# Tuning a nanobody against an F420-dependent oxidoreductase

The target is a TIGR03618 family F420-dependent PPOX class oxidoreductase from Chloroflexota, possibly one domain of it: MTTLDDLDGLLGQNNVVVFTTFRRDGMPQQSLVTVGKMDGGLAFTTRSRNAKAYNLARDPRCAIMLVKPDNRGFAVLDGKAEVQGPHNSDAESLRLRLREVYRIAAGKEHPDWDEYDRVMLEQGRVAVLLRPDRIFARNA

The starting binder is a nanobody: QVQLVESGGGLVQVGGSLRLSCVVSGSSVSSIALGWYRQAPGKRREMVADIFWSGYTEYAGSVKGRFTISRDNAKKTSYLQMNNVKPEDTGVYYCRLVSFSTYWGQGTQVTVSS

Predicted starting complex, target first:
């Protein structure tokens, strides 16, 4: 059985992944997101006005697909997203969350945290965490 | 529901050492940072140390080099190792968890005696 830790090698090669949410009509909406491993799942930030954020507010079901650079293996993680934003978080906690997602996804400190905070607020950024209920992998 | 339980407080002689522990229990809320704050009578609660999920740490200038914060994610526990304590370190020490909100423990008294 594949665990999240089994995917560390693949994530180290490429942490830009396919993220899937569901539109009101039930059709998938897919986009690329940059993830980091956090608290038993994969996390990223997105603007609150993006389609994926609206979809998750209505329906938290989602999936992440990781593909090997050679396209010969993959992993799919599915579950329900945990979304942190102004609607369910105090401002300082959200600020610290967004910084930490950056640290994990980028693998480094931001050169100007005050500017990062301002931009995240202006963009209405939210943090998304998927702790997978299931991981399916082939040649990953 | 999230609960934070501090332990390890008490009386310690100037120049001595003490180790505080904070166990986090309850729902599986995503934890961003675990920290220690302290409050002396009549003063504002002040940051002592924070440790983030990534391992990044921050310390108050007054404790840097003397105190060390660490965390054990498997046990959902943070530790504050207090070395070379000074009378100024006397106060109630509160564990803090940052998630969607900030959560606080009930506090543990540390008293530095001469």

The site spans a helical stretch of the target from Glu92 to Ile104, neighboring strand residues including Met38 and Glu82 to Gln84, and loop residues such as Asp39 and Asn88 to Asp90. All three binding loops of the nanobody, CDR1, CDR2 and CDR3, reach it. Numbering runs sequentially along each chain, without an antibody scheme.

All structures and binding outcomes here come from computation, and none from measurement. Each mutant makes one or more swaps in the parent sequence, meaning the best nanobody so far.

1. What does Phe100Leu do in CDR3, where the ring rests against the target's Glu82, Val83, Gln84 and Asn88? Predicted affinity falls, and the parent sequence stays. The mutant has no reliable modelled placement, but leucine may cover this patch less well than a broad, flat ring.

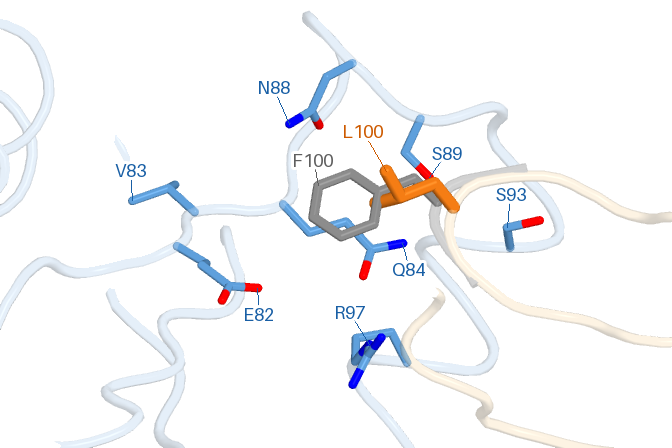
Phe100Leu near target Glu82, Val83, Gln84 and Asn88, with the old side chain gray, the new one orange and target residues blue. These views use one predicted model apiece and draw its polar contacts as dashes; only those that persist from model to model count as bonds in the text.

2. Does Thr102Ser matter, given that this CDR3 threonine only grazes target Asp90 and Ser93? Predicted affinity rises, and the swap is kept. Serine makes the same light contacts, while binder Ser30 gains a hydrogen bond to target Glu82 and binder Phe100 settles against target Ser89. Losing a methyl group may let the loops seat differently.

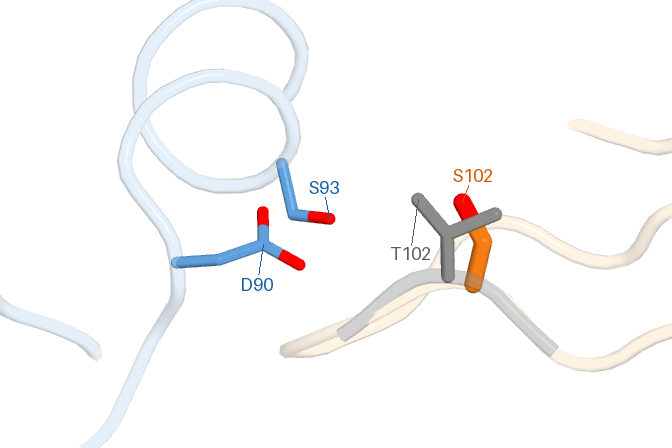
Thr102Ser beside target Asp90 and Ser93.

3. How about Ser30Pro + Ser99Arg? In CDR1, Ser30 touches target Asp39 and hydrogen-bonds to Glu82 and Arg97, while CDR3's Ser99 has a backbone hydrogen bond with target Gln84. Predicted affinity falls sharply, with no dependable binding geometry. Proline lacks both serine's hydroxyl and its backbone NH, which could matter, but either swap may be responsible.

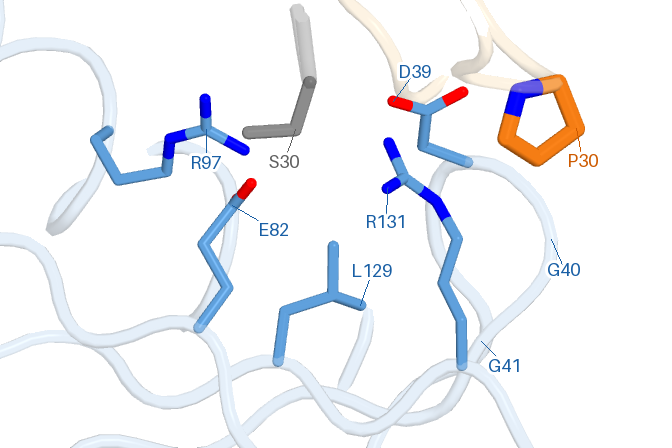
Ser30Pro laid onto the parent's pose, near target Asp39, Glu82 and Arg97.

4. What happens with Ile32Thr, at a CDR1 position nestled among target Met38, Leu96, Arg97 and Glu100? There is a large fall in predicted affinity, and the swap is dropped. The complex becomes uncertain. In this parent sequence, isoleucine's extra nonpolar surface may help hold the loop in place.

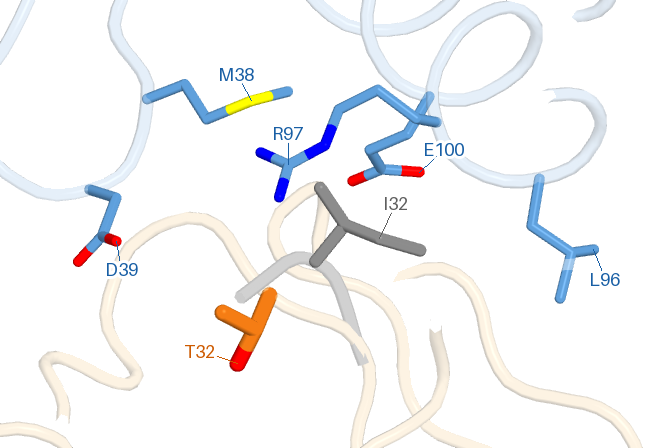
Ile32Thr overlaid on the parent's pose, among target Met38, Leu96, Arg97 and Glu100.

5. How does Ser30Tyr fare, replacing the serine that meets target Asp39, Glu82 and Arg97? Predicted affinity falls steeply, and no clear docking emerges. Tyrosine also has a hydroxyl, but carries it at the end of a large ring, probably too far out to make serine's hydrogen bonds.

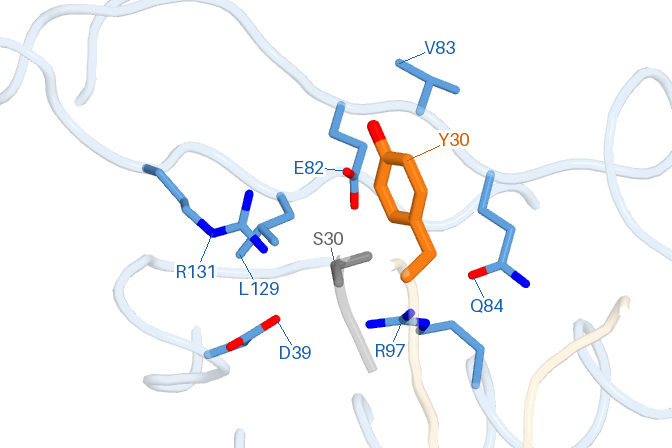
Ser30Tyr laid onto the parent's pose, beside target Asp39, Glu82 and Arg97.

6. What comes of Ile32Trp + Tyr56Ser? The isoleucine sits between target Met38 and the helix, and the CDR2 tyrosine leans on target Arg103 and Glu109. Predicted affinity falls far below the parent's, and the mutant cannot be placed with confidence. Crowding by tryptophan, loss of the tyrosine ring, or both could explain it.

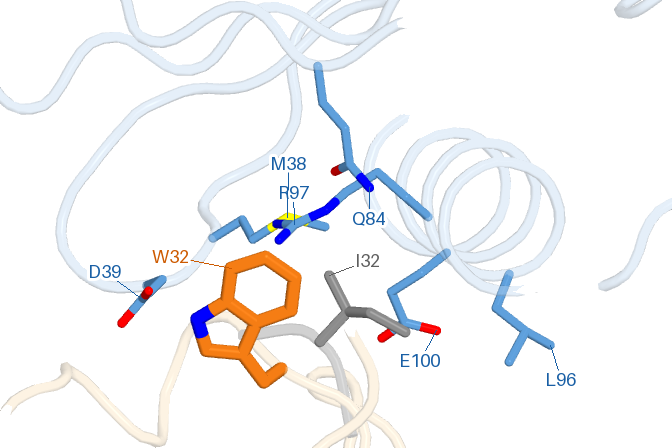
Ile32Trp overlaid on the parent's pose, near target Met38, Leu96 and Arg97.

7. And Tyr56Glu + Val98Phe? The tyrosine contacts target Arg103 and Glu109, while the CDR3 valine lies against target Ser93 and Leu96. Predicted affinity falls heavily, leaving no trustworthy arrangement to inspect. The new glutamate might be repelled by target Glu109, or phenylalanine might be too bulky beside the helix.

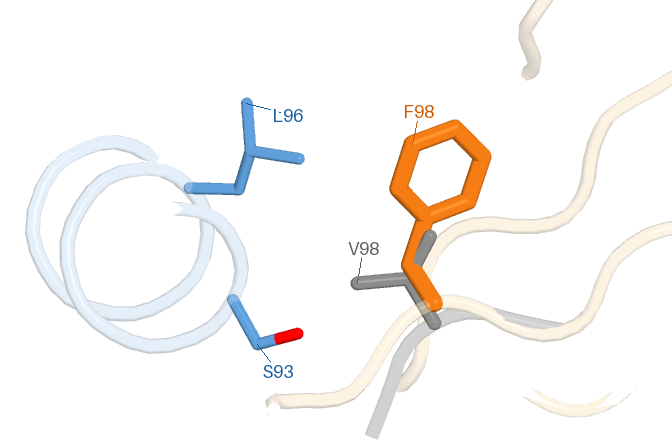
Val98Phe laid onto the parent's pose, against target Ser93 and Leu96.

8. What is the effect of Val29Pro, where the CDR1 valine just brushes target Asp39 and Arg131? Predicted affinity rises, so proline joins the parent sequence. It makes only a glancing contact with target Glu82, which does not explain the gain. Its restricted backbone may favor a useful loop shape.

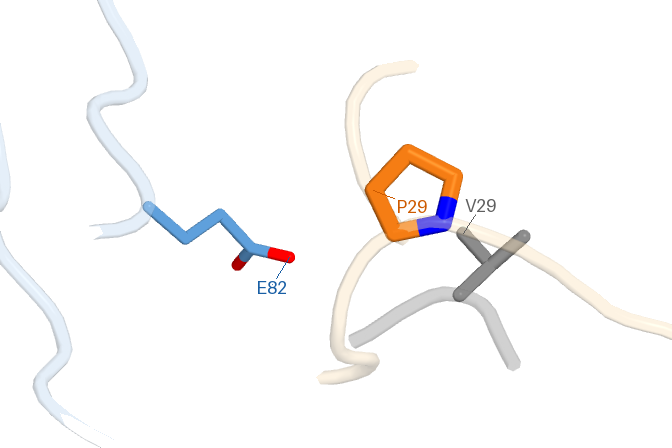
Val29Pro near target Glu82.

9. With Pro29 in the binder, how does Ile32Thr behave? The isoleucine still touches target Met38, Leu96, Arg97 and Glu100. Again predicted affinity falls sharply, and the binding mode is unresolved. The nearby proline is evidently not enough to make threonine acceptable.

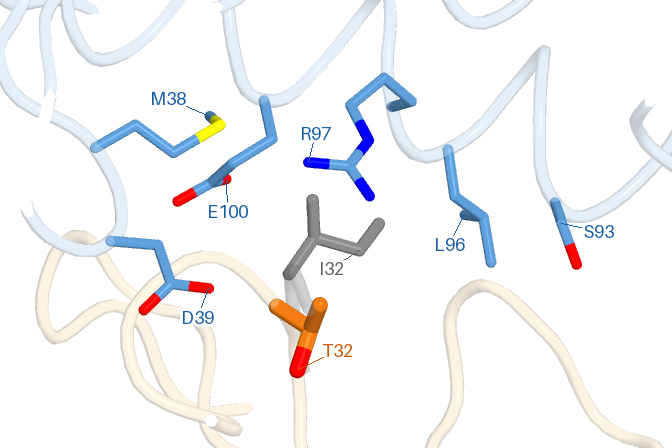
Ile32Thr overlaid on the parent's pose, with target Met38, Leu96, Arg97 and Glu100.

10. What about Ser31Ile + Ser101Lys? CDR1's Ser31 has a backbone hydrogen bond with target Asp39, and CDR3's Ser101 skims target Asp90 and Ser93. The pair brings a rise in predicted affinity, and both carry forward. Their contacts are unchanged, so the cause is unclear. Lysine may complement the acidic target Asp90, or isoleucine may steady CDR1.

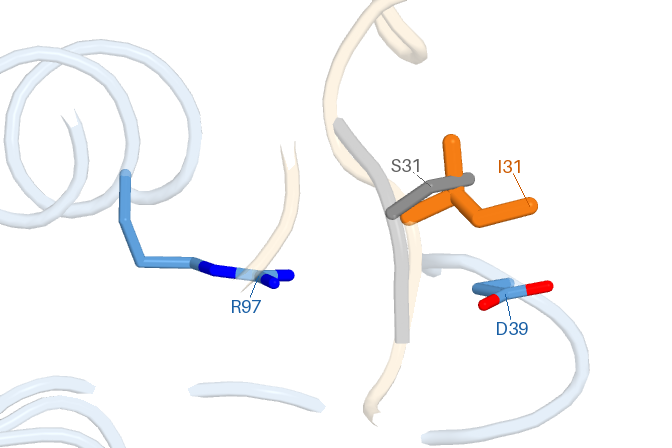
Ser31Ile beside target Asp39 and Arg97.

11. Where does Pro29Ile + Phe52Leu lead? The proline lightly touches target Glu82, and the CDR2 phenylalanine rests on target Leu96 and Glu100. Predicted affinity falls a long way. The new isoleucine grazes target Asp39 and Arg131, and the leucine keeps only target Glu100. Binder Ser30 also loses its contact with target Asp39 and its backbone hydrogen bonds with Glu82 and Arg97, so both loops may contribute.

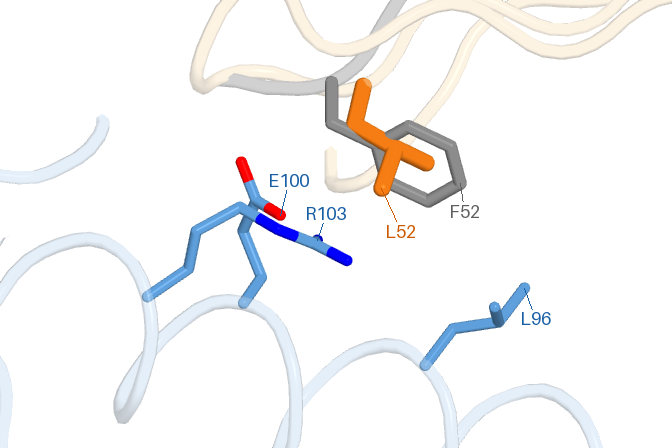
Phe52Leu near target Leu96, Glu100 and Arg103.

12. What follows from Ile31Thr + Ile32Leu? The first isoleucine has the backbone hydrogen bond with target Asp39, and the second contacts target Met38, Leu96 and Arg97. The fall in predicted affinity is large, and no convincing complex forms. Leucine's different branching may fit poorly, though the swap at 31 could matter as much.

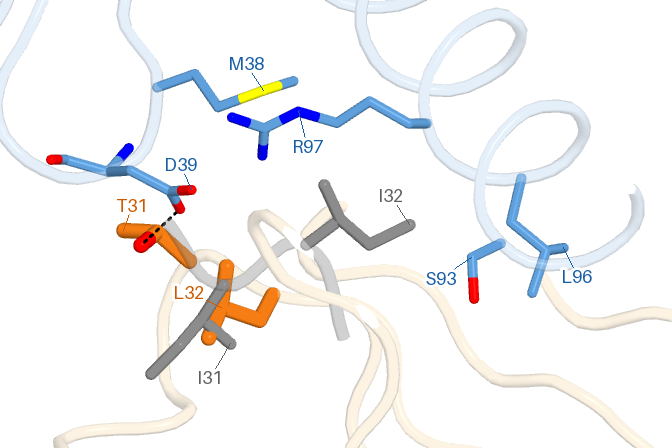
Ile31Thr + Ile32Leu near target Met38, Asp39, Leu96 and Arg97.

13. How does Phe100Leu play out in this parent sequence, where the ring covers target Glu82, Val83, Gln84, Asn88 and Ser89? Predicted affinity falls steeply. Leucine retains the backbone hydrogen bonds with target Ser89 and Asp90 but no longer reaches Glu82 or Val83. Binder Ser30 also loses its hold on target Asp39 and Glu82, suggesting that the ring helps seat CDR1 too.

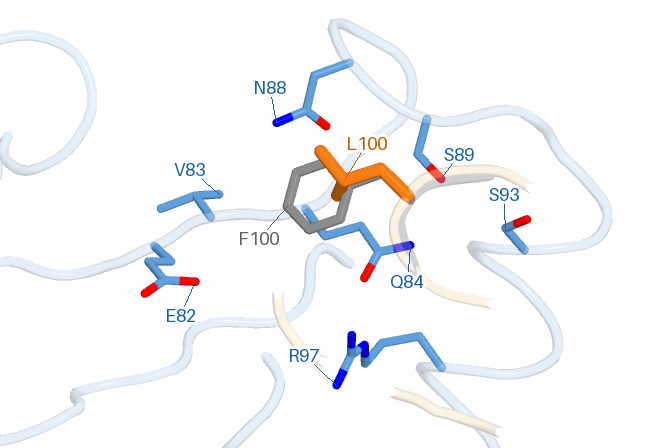
Phe100Leu among target Glu82, Val83, Gln84, Asn88 and Ser89.

14. What does Ser54Asn do in CDR2, where serine hydrogen-bonds to target Glu100 and tucks against Arg103 and Ile104? Predicted affinity falls markedly, and the nanobody's position becomes uncertain. Asparagine can hydrogen-bond too, but is probably too large for a spot so close to the helix.

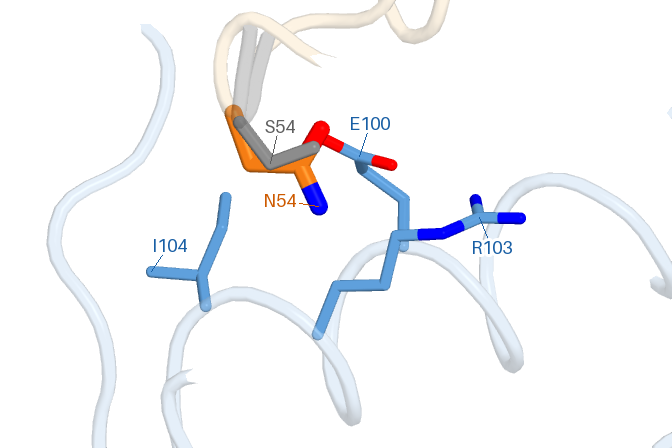
Ser54Asn laid onto the parent's pose, beside target Glu100, Arg103 and Ile104.

15. What of Ile31Thr + Ser54Leu, changing residues that hydrogen-bond with target Asp39 and Glu100, respectively? Predicted affinity falls sharply, with no reliable structure to read. Leucine adds bulk and removes a hydroxyl, which fits a need for a small polar residue at 54, but its effect cannot be separated from the threonine's.

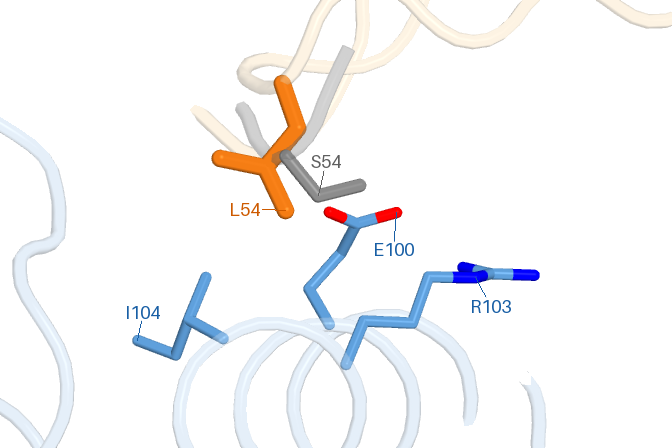
Ser54Leu near target Glu100, Arg103 and Ile104.

16. What does Ile32Thr give in the current parent sequence, where isoleucine touches target Met38, Leu96 and Arg97? This time predicted affinity rises, and the swap is adopted. Threonine gives up target Met38, lies against Leu96, Arg97 and Glu100, and hydrogen-bonds to Arg97. Only Ser31Ile + Ser101Lys separates this mutant from mutant 9, so one or both may position the loop to use the hydroxyl.

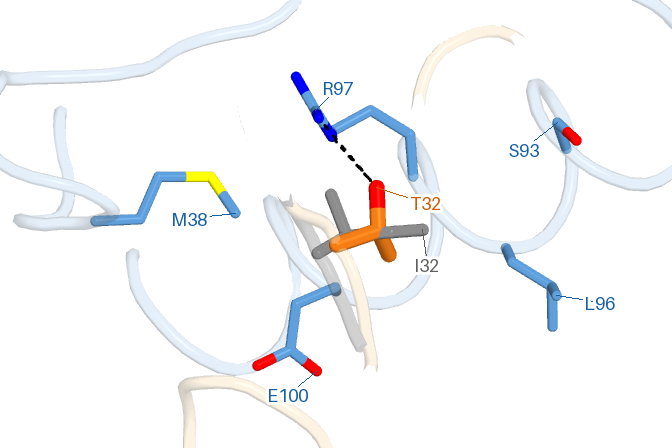
Ile32Thr among target Met38, Leu96, Arg97 and Glu100.

17. How does Thr32Ile + Val98Leu compare? The threonine hydrogen-bonds to target Arg97, and the valine meets target Ser93 and Leu96. Predicted affinity falls. Isoleucine touches target Arg97 and Glu100 without that bond, leucine keeps valine's partners, and binder Trp53 loses its packing against target Glu100. Undoing the previous gain could be explanation enough, so leucine's role stays open.

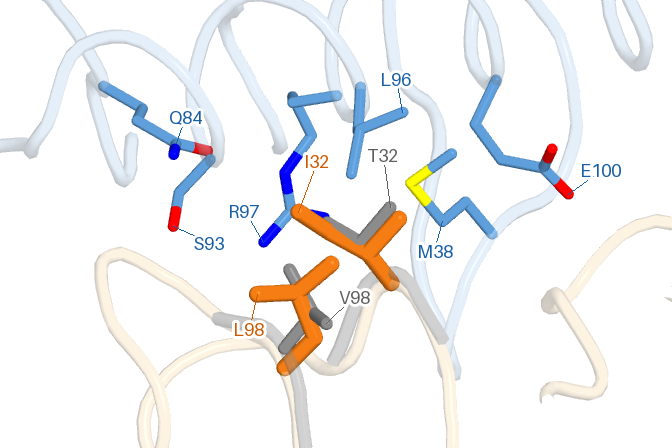
Thr32Ile + Val98Leu near target Ser93, Leu96, Arg97 and Glu100.

18. What results from Thr32Ile + Lys101Arg, replacing the threonine bonded to target Arg97 and the lysine that skims target Asp90 and Ser93? Predicted affinity falls, and the parent sequence stands. Isoleucine contacts target Met38, Leu96 and Arg97, arginine remains peripheral, and binder Val98 loses target Leu96. The missing hydrogen bond is a plausible cause, though arginine may contribute.

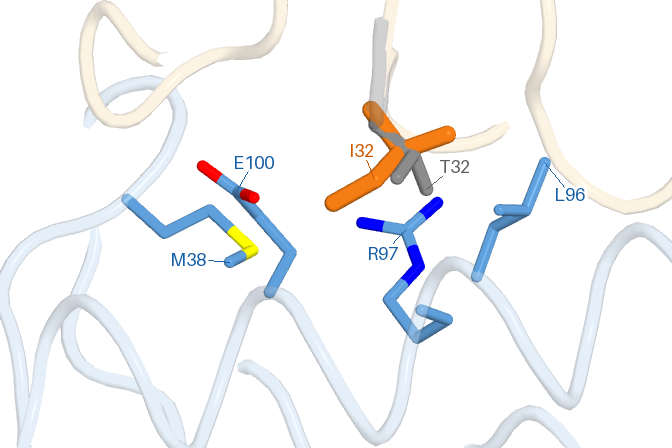
Thr32Ile beside target Met38, Leu96, Arg97 and Glu100.

The best design overall is mutant 16, which carries Val29Pro + Ser31Ile + Ile32Thr + Ser101Lys + Thr102Ser. Its predicted affinity is far above the starting nanobody's, and its interface is modelled with confidence.

Its sequence is: QVQLVESGGGLVQVGGSLRLSCVVSGSSPSITALGWYRQAPGKRREMVADIFWSGYTEYAGSVKGRFTISRDNAKKTSYLQMNNVKPEDTGVYYCRLVSFKSYWGQGTQVTVSS

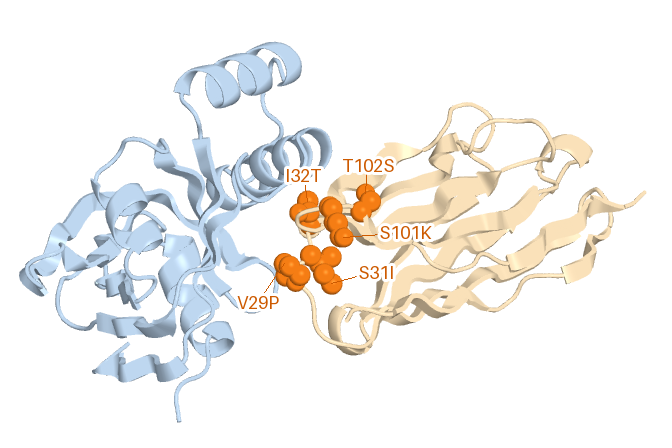
The whole final complex, with the target pale blue, the binder pale orange and side chains that differ from the start as orange spheres.

So what does this target want from a binder? In CDR1, the predictions favor a small hydrogen-bonding residue, Ser30, facing target Glu82 and Arg97. Binder position 32 depends on context: isoleucine is preferred until Ile31 and Lys101 are present, and then threonine does better, bonding to target Arg97.

In CDR2, the favored design keeps compact Ser54 bonded to target Glu100, with the binder's aromatic Phe52, Trp53 and Tyr56 along the helix, although none of those rings is tested alone. In CDR3, binder Val98 rests on target Ser93 and Leu96, and the predictions prefer the ring of Phe100 across the target's strand and adjoining loop. Gains also come at the edge of the interface, from binder Pro29 and Ser102.

The predictions argue against enlarging the binder's Ser30 or Ser54 and against trading Phe100 for leucine. Tryptophan or leucine at 32, larger residues at 98 and removal of the rings at 52 or 56 also appear in poorer mutants, but only alongside other swaps, so those cautions are less certain.